User: I have a 64-residue minibinder against Giardia ribosomal protein S12. How does it sit?

Target: MADTTRENFLKETFKRIHNMDGLVTGHRQVFKYLERKRAKICFLASDCEEKQYADIVECLCKEYKVHLCKKFTRRTLGELTGQVRCLADSDKIIKVVPASACVIHNFVGMSSGDVDSFLTKLDEQ

Starting design: PSVEEIIEDLIKEFPDDLDKAAEVLIEILKKRGYSDKAILRIRRRLVINFIDNRNKRKQLKKNQ

Here is the predicted structure of the unmutated complex.
Amino acid sequence: MADTTRENFLKETFKRIHNMDGLVTGHRQVFKYLERKRAKICFLASDCEEKQYADIVECLCKEYKVHLCKKFTRRTLGELTGQVRCLADSDKIIKVVPASACVIHNFVGMSSGDVDSFLTKLDEQ
Amino acid sequence: PSVEEIIEDLIKEFPDDLDKAAEVLIEILKKRGYSDKAILRIRRRLVINFIDNRNKRKQLKKNQ
Repeated sequence: MADTTRENFLKETFKRIHNMDGLVTGHRQVFKYLERKRAKICFLASDCEEKQYADIVECLCKEYKVHLCKKFTRRTLGELTGQVRCLADSDKIIKVVPASACVIHNFVGMSSGDVDSFLTKLDEQ
Repeated sequence: PSVEEIIEDLIKEFPDDLDKAAEVLIEILKKRGYSDKAILRIRRRLVINFIDNRNKRKQLKKNQ
């Protein structure tokens, strides 16, 4: 089964959000945005090695009623959040800095319909 | 000892093992009667301080 269309849609949407400064990565920023009720959605890597970090993220999302997606690996989250280096003048990725979690805090320039489509595609499969 | 001193000591004892440091912290805080909400807040501080410590050690190693 080819799910390339879903993956491309998600990647492009993440890229749009990242380019508009609508997401943060890193332990400090993730905790800050969750605790201060600035998170629209949170992502936690499926292969997060530090159980205690993951548990805190889960508890905060539950307490503040933040949608939590655990469908992506650390590498995929690194790619989606723009923590990549590409070969000069190409889209070929040569390095990815993995991310254990990230938060989308602003869907700048997205209609409510676009946001609903994004969230629906995240929940597929 | 204060919560801050406990965190500092646990990071010194387990500088590369967050899960172990957190397990010990949780046990100490439960024995002291902290609520689950307070424990969560304190665990967050441990994680932040732990990662800051690890990043500082990595940066110093690069600078040497």

Model: Every structure and binding verdict here comes from computation rather than experiment. The binder's third helix supplies most of the interface. Its Leu40 rests on target Ile56 and Cys59, while its Arg44, Val47 and Ile48 gather around target Phe31. Salt bridges flank this patch, and Asp19, on the binder's second helix, meets target Glu50, Lys51 and Gln52. This design is the baseline until a variant beats it.

User: Binder Arg44 touches target Phe31 and pairs with Glu35. Would arginine 44 to proline be considered an affinity-maturing replacement?

Model: No, predicted affinity stays flat, so the baseline stands. The pose shifts, and Pro44 meets target Phe31 and Ile56. Nonpolar contact may offset the lost salt bridge.

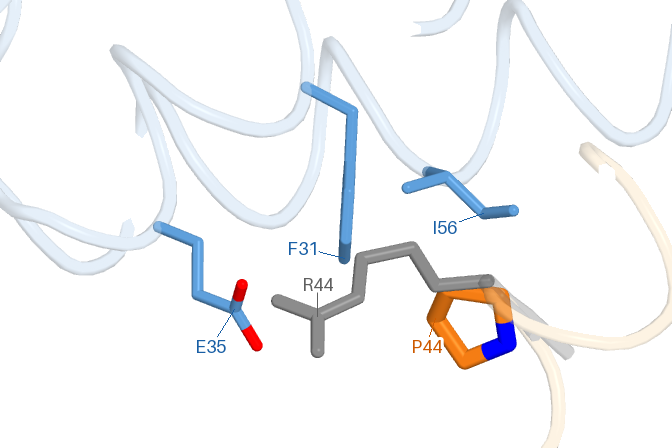
Arginine 44 to proline, with the old side chain gray, the new one orange, and target Phe31, Glu35 and Ile56 blue. In every panel, a dashed line is a polar contact in that particular model; the text counts only contacts that most of the models share.

User: Binder Val47 also leans on target Phe31. Can the valine 47 to methionine variant out-bind the baseline?

Model: No, it falls far short in the predictions, with no reliable placement on the target. The longer side chain may not fit.

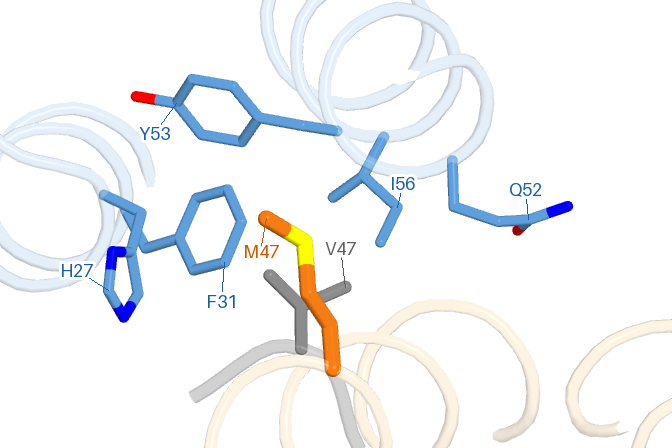
Valine 47 to methionine, with target Phe31, Tyr53 and Ile56.

User: Binder Asp19 hydrogen-bonds to the backbone of target Lys51 and Gln52. Should I expect aspartate 19 to asparagine to boost binding?

Model: No, expect a decline. Asn19 keeps only the bond to target Gln52. A charged carboxylate probably suits this stretch better than a neutral amide.

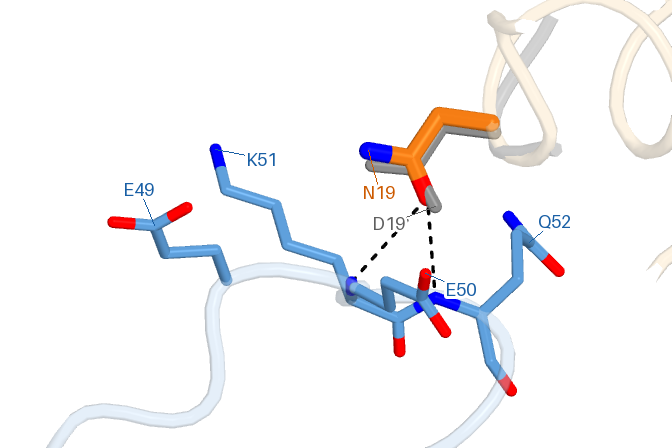
Aspartate 19 to asparagine, with target Glu50, Lys51 and Gln52.

User: Binder Asp52 forms a salt bridge with target Arg28. Would aspartate 52 to tyrosine, plus aspartate 19 to threonine at that backbone site, be preferred over the baseline?

Model: No, the baseline is predicted to bind better. Thr19 only grazes target Gln52, and Tyr52 finds no lasting partner. Either loss could be responsible.

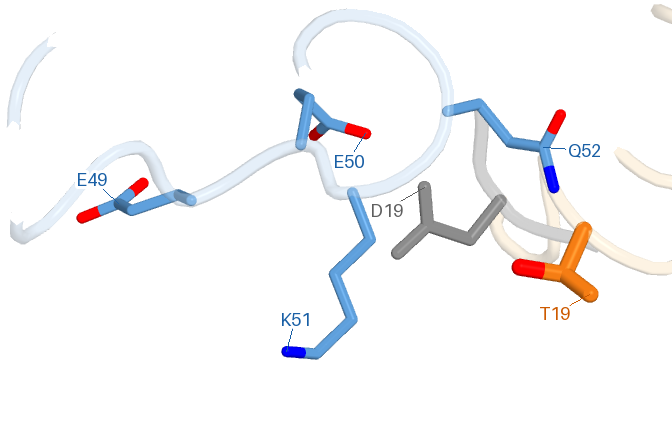
Aspartate 19 to threonine, with target Glu50, Lys51 and Gln52.

User: Binder Phe50 brushes target Glu50, which binder Asp19 also contacts. Would I regret ordering phenylalanine 50 to asparagine with aspartate 19 to asparagine?

Model: Probably; modelled binding gets worse. Asn19 hydrogen-bonds to target Gln52, while Asn50 makes no consistent contact. Asn19 is unfavorable alone, so the effect of Asn50 is unclear.

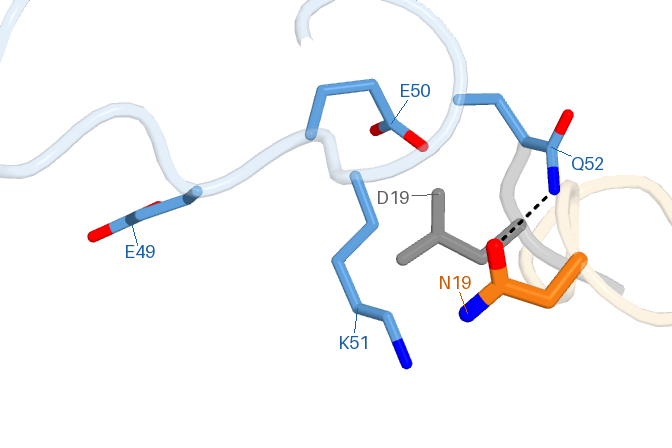
Aspartate 19 to asparagine, beside target Glu49 through Gln52.

User: Would aspartate 19 to tyrosine, against that same target backbone, count as affinity-maturing?

Model: No, it sharply erodes predicted affinity. No dependable pose emerges, perhaps because the ring is too bulky for the site.

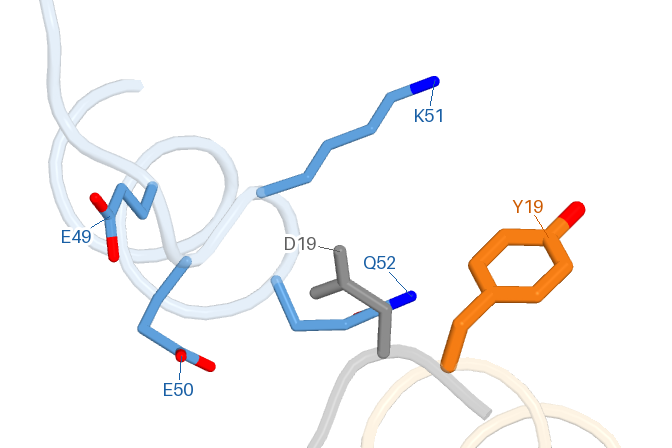
Aspartate 19 to tyrosine, with target Glu50, Lys51 and Gln52.

User: At the salt bridge to target Arg28, can aspartate 52 to glutamate out-bind the baseline?

Model: No, it ties in the predictions, so Asp52 stays. Glu52 preserves the bridge, suggesting that either acid can reach. Elsewhere, binder Val47 and Ile51 gain contact with target Tyr53, while binder Asp19 loses its bonds to the target backbone.

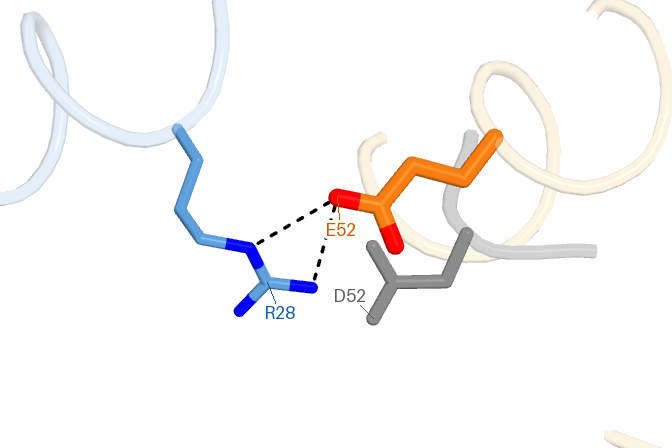
Aspartate 52 to glutamate, with target Arg28.

User: Binder Ala22 touches target Gln52, and binder Leu60 has no regular partner. Should I expect a boost from alanine 22 to serine with leucine 60 to lysine?

Model: No, expect no change. The pose shifts and Ser22 hydrogen-bonds to target Gln52, while Lys60 stays unengaged. Binder Asp19 loses its bonds to the target backbone, so gains and losses may cancel. Neither replacement is kept.

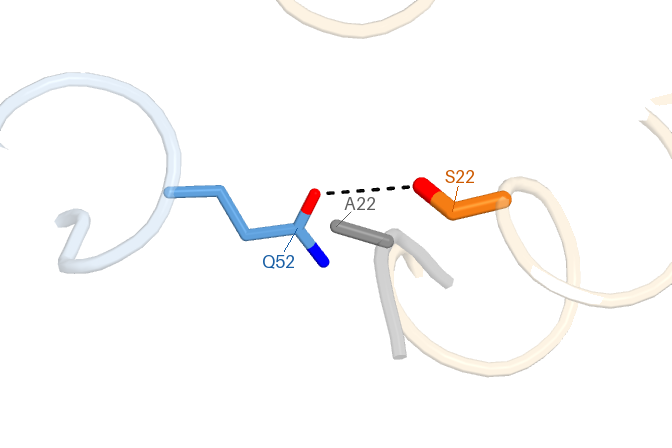
Alanine 22 to serine, with target Gln52.

User: Binder Ile48 lies against target Arg28 and Phe31. Would isoleucine 48 to tyrosine, with alanine 22 to leucine beside target Gln52, be preferred over the baseline?

Model: No, the baseline is modelled to bind far better. The variant has no convincing pose. Both side chains grow, so crowding at either site is plausible.

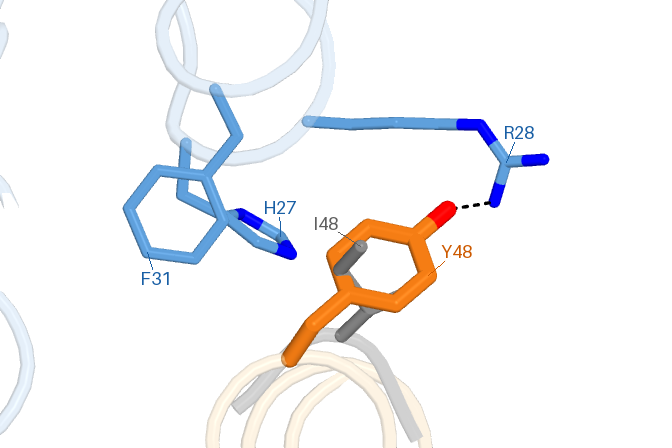
Isoleucine 48 to tyrosine, with target His27, Arg28 and Phe31.

User: Binder Arg43 hydrogen-bonds to the target's Gln52, pairs with its Asp55 and rests on its Ile56. Is arginine 43 to threonine something I'd regret ordering?

Model: Probably; predicted binding gets worse. Thr43 only skims target Gln52 and Ile56, and the salt bridge disappears. Threonine seems too short to engage them.

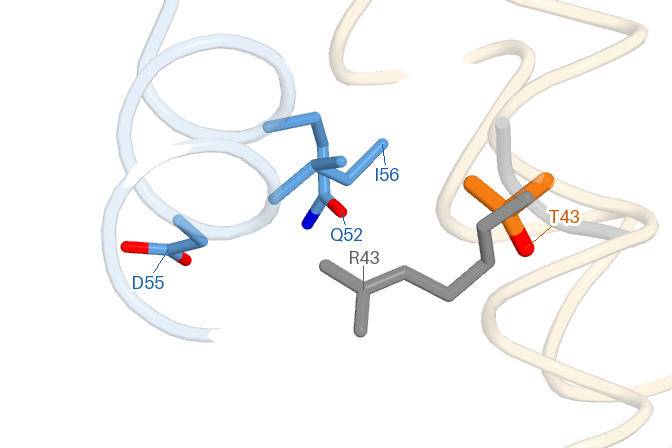
Arginine 43 to threonine, with target Gln52, Asp55 and Ile56.

User: Binder Leu40 covers target Ile56 and Cys59. Would leucine 40 to asparagine mature affinity?

Model: No, it erodes computed affinity. Asn40 holds neither contact, probably because a polar amide is a poor match for this hydrophobic surface.

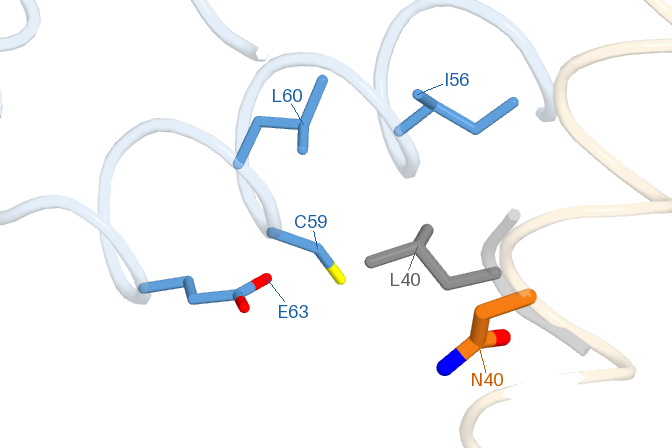
Leucine 40 to asparagine, with target Ile56, Cys59 and Leu60.

User: Binder Val47 and Ile51 touch target Phe31 and His27, respectively. Can valine 47 to methionine with isoleucine 51 to glutamine out-bind the baseline?

Model: No, it is predicted to fall far short, without a trustworthy pose. Met47 does that alone, so all this shows about Gln51 is that it offers no rescue.

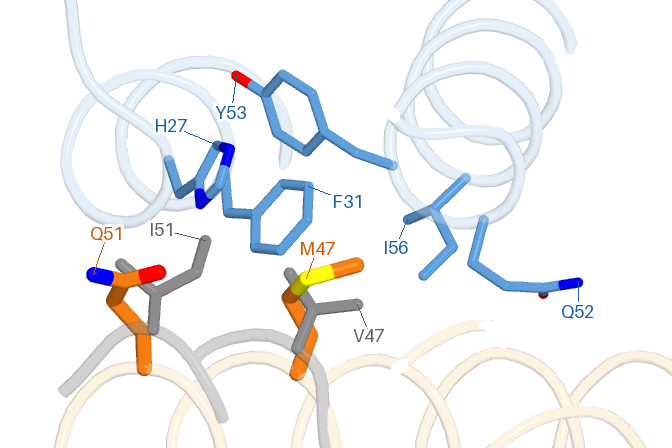
Valine 47 to methionine and isoleucine 51 to glutamine, with target His27, Phe31 and Tyr53.

User: Should I expect a boost from aspartate 19 to serine, beside target Gln52, together with leucine 40 to arginine, over target Ile56 and Cys59?

Model: No, expect a decline. Neither new residue keeps a stable contact, the binder shifts, and its Arg43 loses the bridge to target Asp55. Giving up both footholds probably contributes, though their effects cannot be separated.

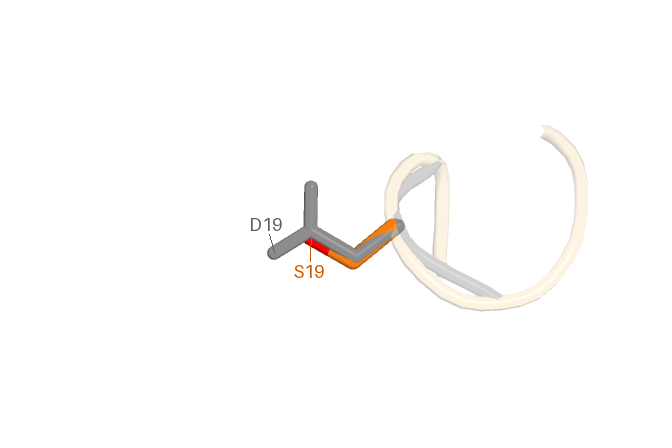
Aspartate 19 to serine, with the old binder laid onto the new pose and no target residue near enough to draw.

User: Binder Arg54 pairs with target Glu50, a loop residue that binder Asp19 also touches. Would arginine 54 to tyrosine with aspartate 19 to glutamate be preferred over the baseline?

Model: No, the baseline is predicted to bind far better, and the variant cannot be placed reliably. Tyrosine cannot form the salt bridge and glutamate may be too long, but neither explanation is isolated.

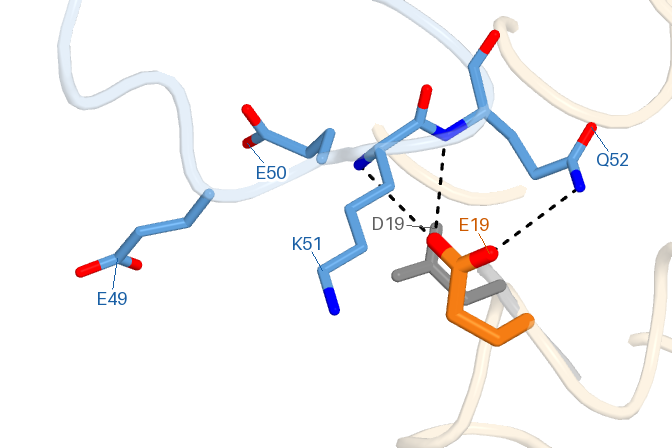
Aspartate 19 to glutamate, with target Glu50, Lys51 and Gln52.

User: Given binder Arg44's contact with target Phe31 and its bridge to target Glu35, would I regret ordering arginine 44 to isoleucine?

Model: No, it improves predicted binding and becomes the baseline. Ile44 nestles against target Phe31, Ile56 and Leu60, a patch that probably prefers a branched hydrocarbon to a charge. Binder Arg41 takes over the bridge to target Glu35 and hydrogen-bonds to target Tyr64. Proline, also nonpolar, may only tie because it offers less surface and strains helices.

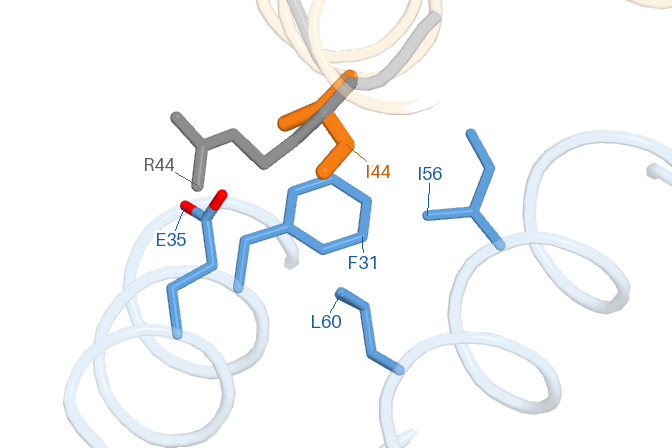
Arginine 44 to isoleucine, with target Phe31, Glu35, Ile56 and Leu60.

User: Binder Arg41 now engages target Glu35, Glu63 and Tyr64, while binder Arg43 still holds target Gln52, Asp55 and Ile56. Would arginine 41 to valine with arginine 43 to histidine be affinity-maturing?

Model: Yes, it matures predicted affinity, and both join Ile44 in the baseline. Val41 meets target Phe31, and His43 keeps the hydrogen bond to target Gln52 and the contact with Ile56. Binder Ile44 gains target Tyr53, and binder Arg45 gains target Phe31. Broader packing may outweigh the lost salt bridges, but neither replacement can take the credit alone.

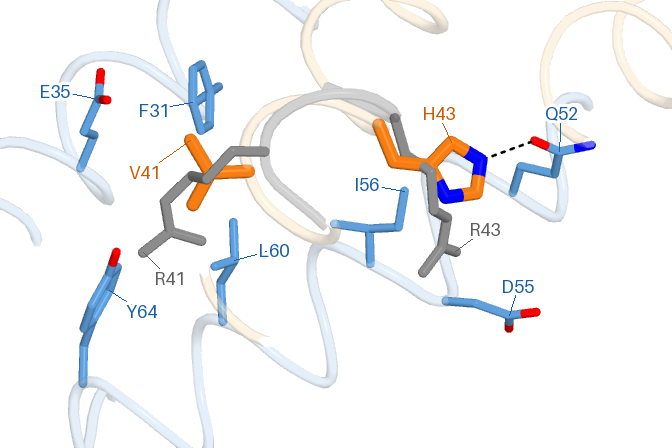
Arginine 41 to valine and arginine 43 to histidine, with target Phe31, Glu35, Gln52, Asp55 and Ile56.

User: In this baseline, binder Ile51 touches target His27 and Glu50. Can the isoleucine 51 to leucine variant out-bind it?

Model: No, it falls short in the predictions. Leu51 touches the same residues, so the contacts do not explain the decline.

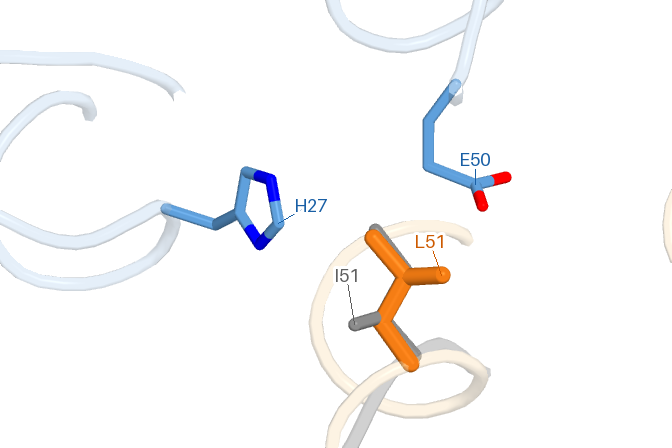
Isoleucine 51 to leucine, with target His27 and Glu50.

User: Binder Ile48 now spans target His27, Arg28, Phe31 and Tyr53. Should I expect isoleucine 48 to threonine, along with isoleucine 51 to leucine, to boost binding?

Model: No, expect a decline. Thr48 stays against target His27 and Arg28, adding a backbone hydrogen bond with the former, but loses target Phe31 and Tyr53. That lost packing may matter, although Leu51 is already unfavorable alone.

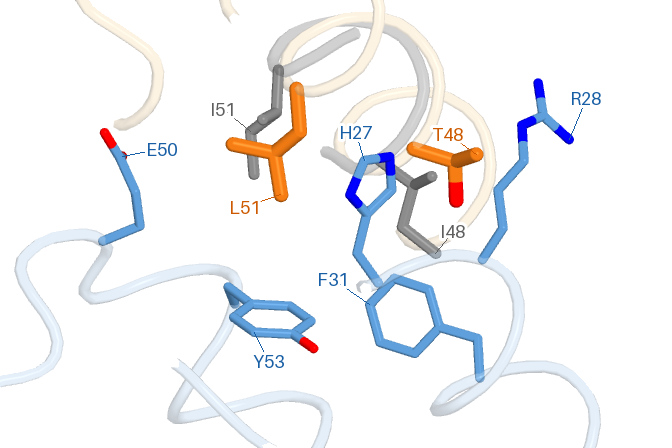
Isoleucine 48 to threonine and isoleucine 51 to leucine, with target His27, Arg28, Phe31 and Tyr53.

User: Binder Leu40 now covers target Ile56, Cys59 and Leu60. Would leucine 40 to phenylalanine with isoleucine 51 to leucine be preferred over the baseline?

Model: No, the baseline is computed to bind far better. Leu51 adds target Tyr53, but binder Phe40 and His43 both lose target Ile56, and binder Val41 loses target Phe31. The drop exceeds that for Leu51 alone, suggesting that the ring disturbs the neighboring packing.

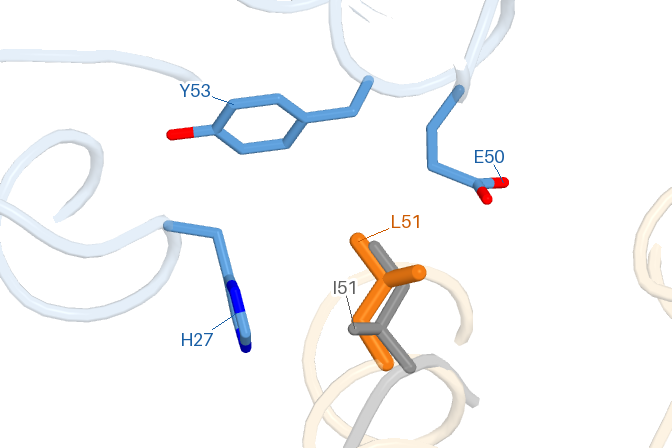
Isoleucine 51 to leucine, with target His27, Glu50 and Tyr53.

User: Which design comes out best overall?

Model: The one carrying arginine 41 to valine, arginine 43 to histidine and arginine 44 to isoleucine. It is predicted to bind far better than the start, with a confidently modelled interface.

Final design: PSVEEIIEDLIKEFPDDLDKAAEVLIEILKKRGYSDKAILVIHIRLVINFIDNRNKRKQLKKNQ

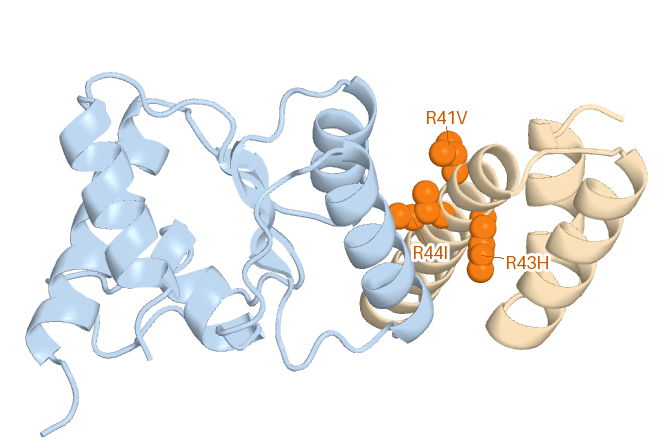
The final complex, with the target pale blue, the binder pale orange, and side chains that differ from the start as orange spheres.

User: So what does this target want from a binder?

Model: The predictions favor a helical face of branched nonpolar side chains over target Phe31, Tyr53, Ile56 and their neighbors. Binder Leu40, Val41, Ile44, Val47, Ile48 and Ile51 provide it, and Ile44 is the only gain traced to a single replacement.

Around that face, they favor keeping polar partners. Binder Asp19 and His43 hydrogen-bond to target Gln52, binder Asn49 and an acid at position 52 engage target Arg28, and binder Arg54 pairs with target Glu50, although Arg54 is never varied alone. The salt bridges from binder positions 41, 43 and 44 appear expendable when packing takes their place.

On the binder, the predictions argue against replacing Asp19, and against asparagine at 40, threonine at 43, methionine at 47 and even leucine at 51. Aromatic rings at 40 and 48 also look risky, though that evidence comes from paired replacements. Nonpolar side chains seem to help only where their size and shape fit.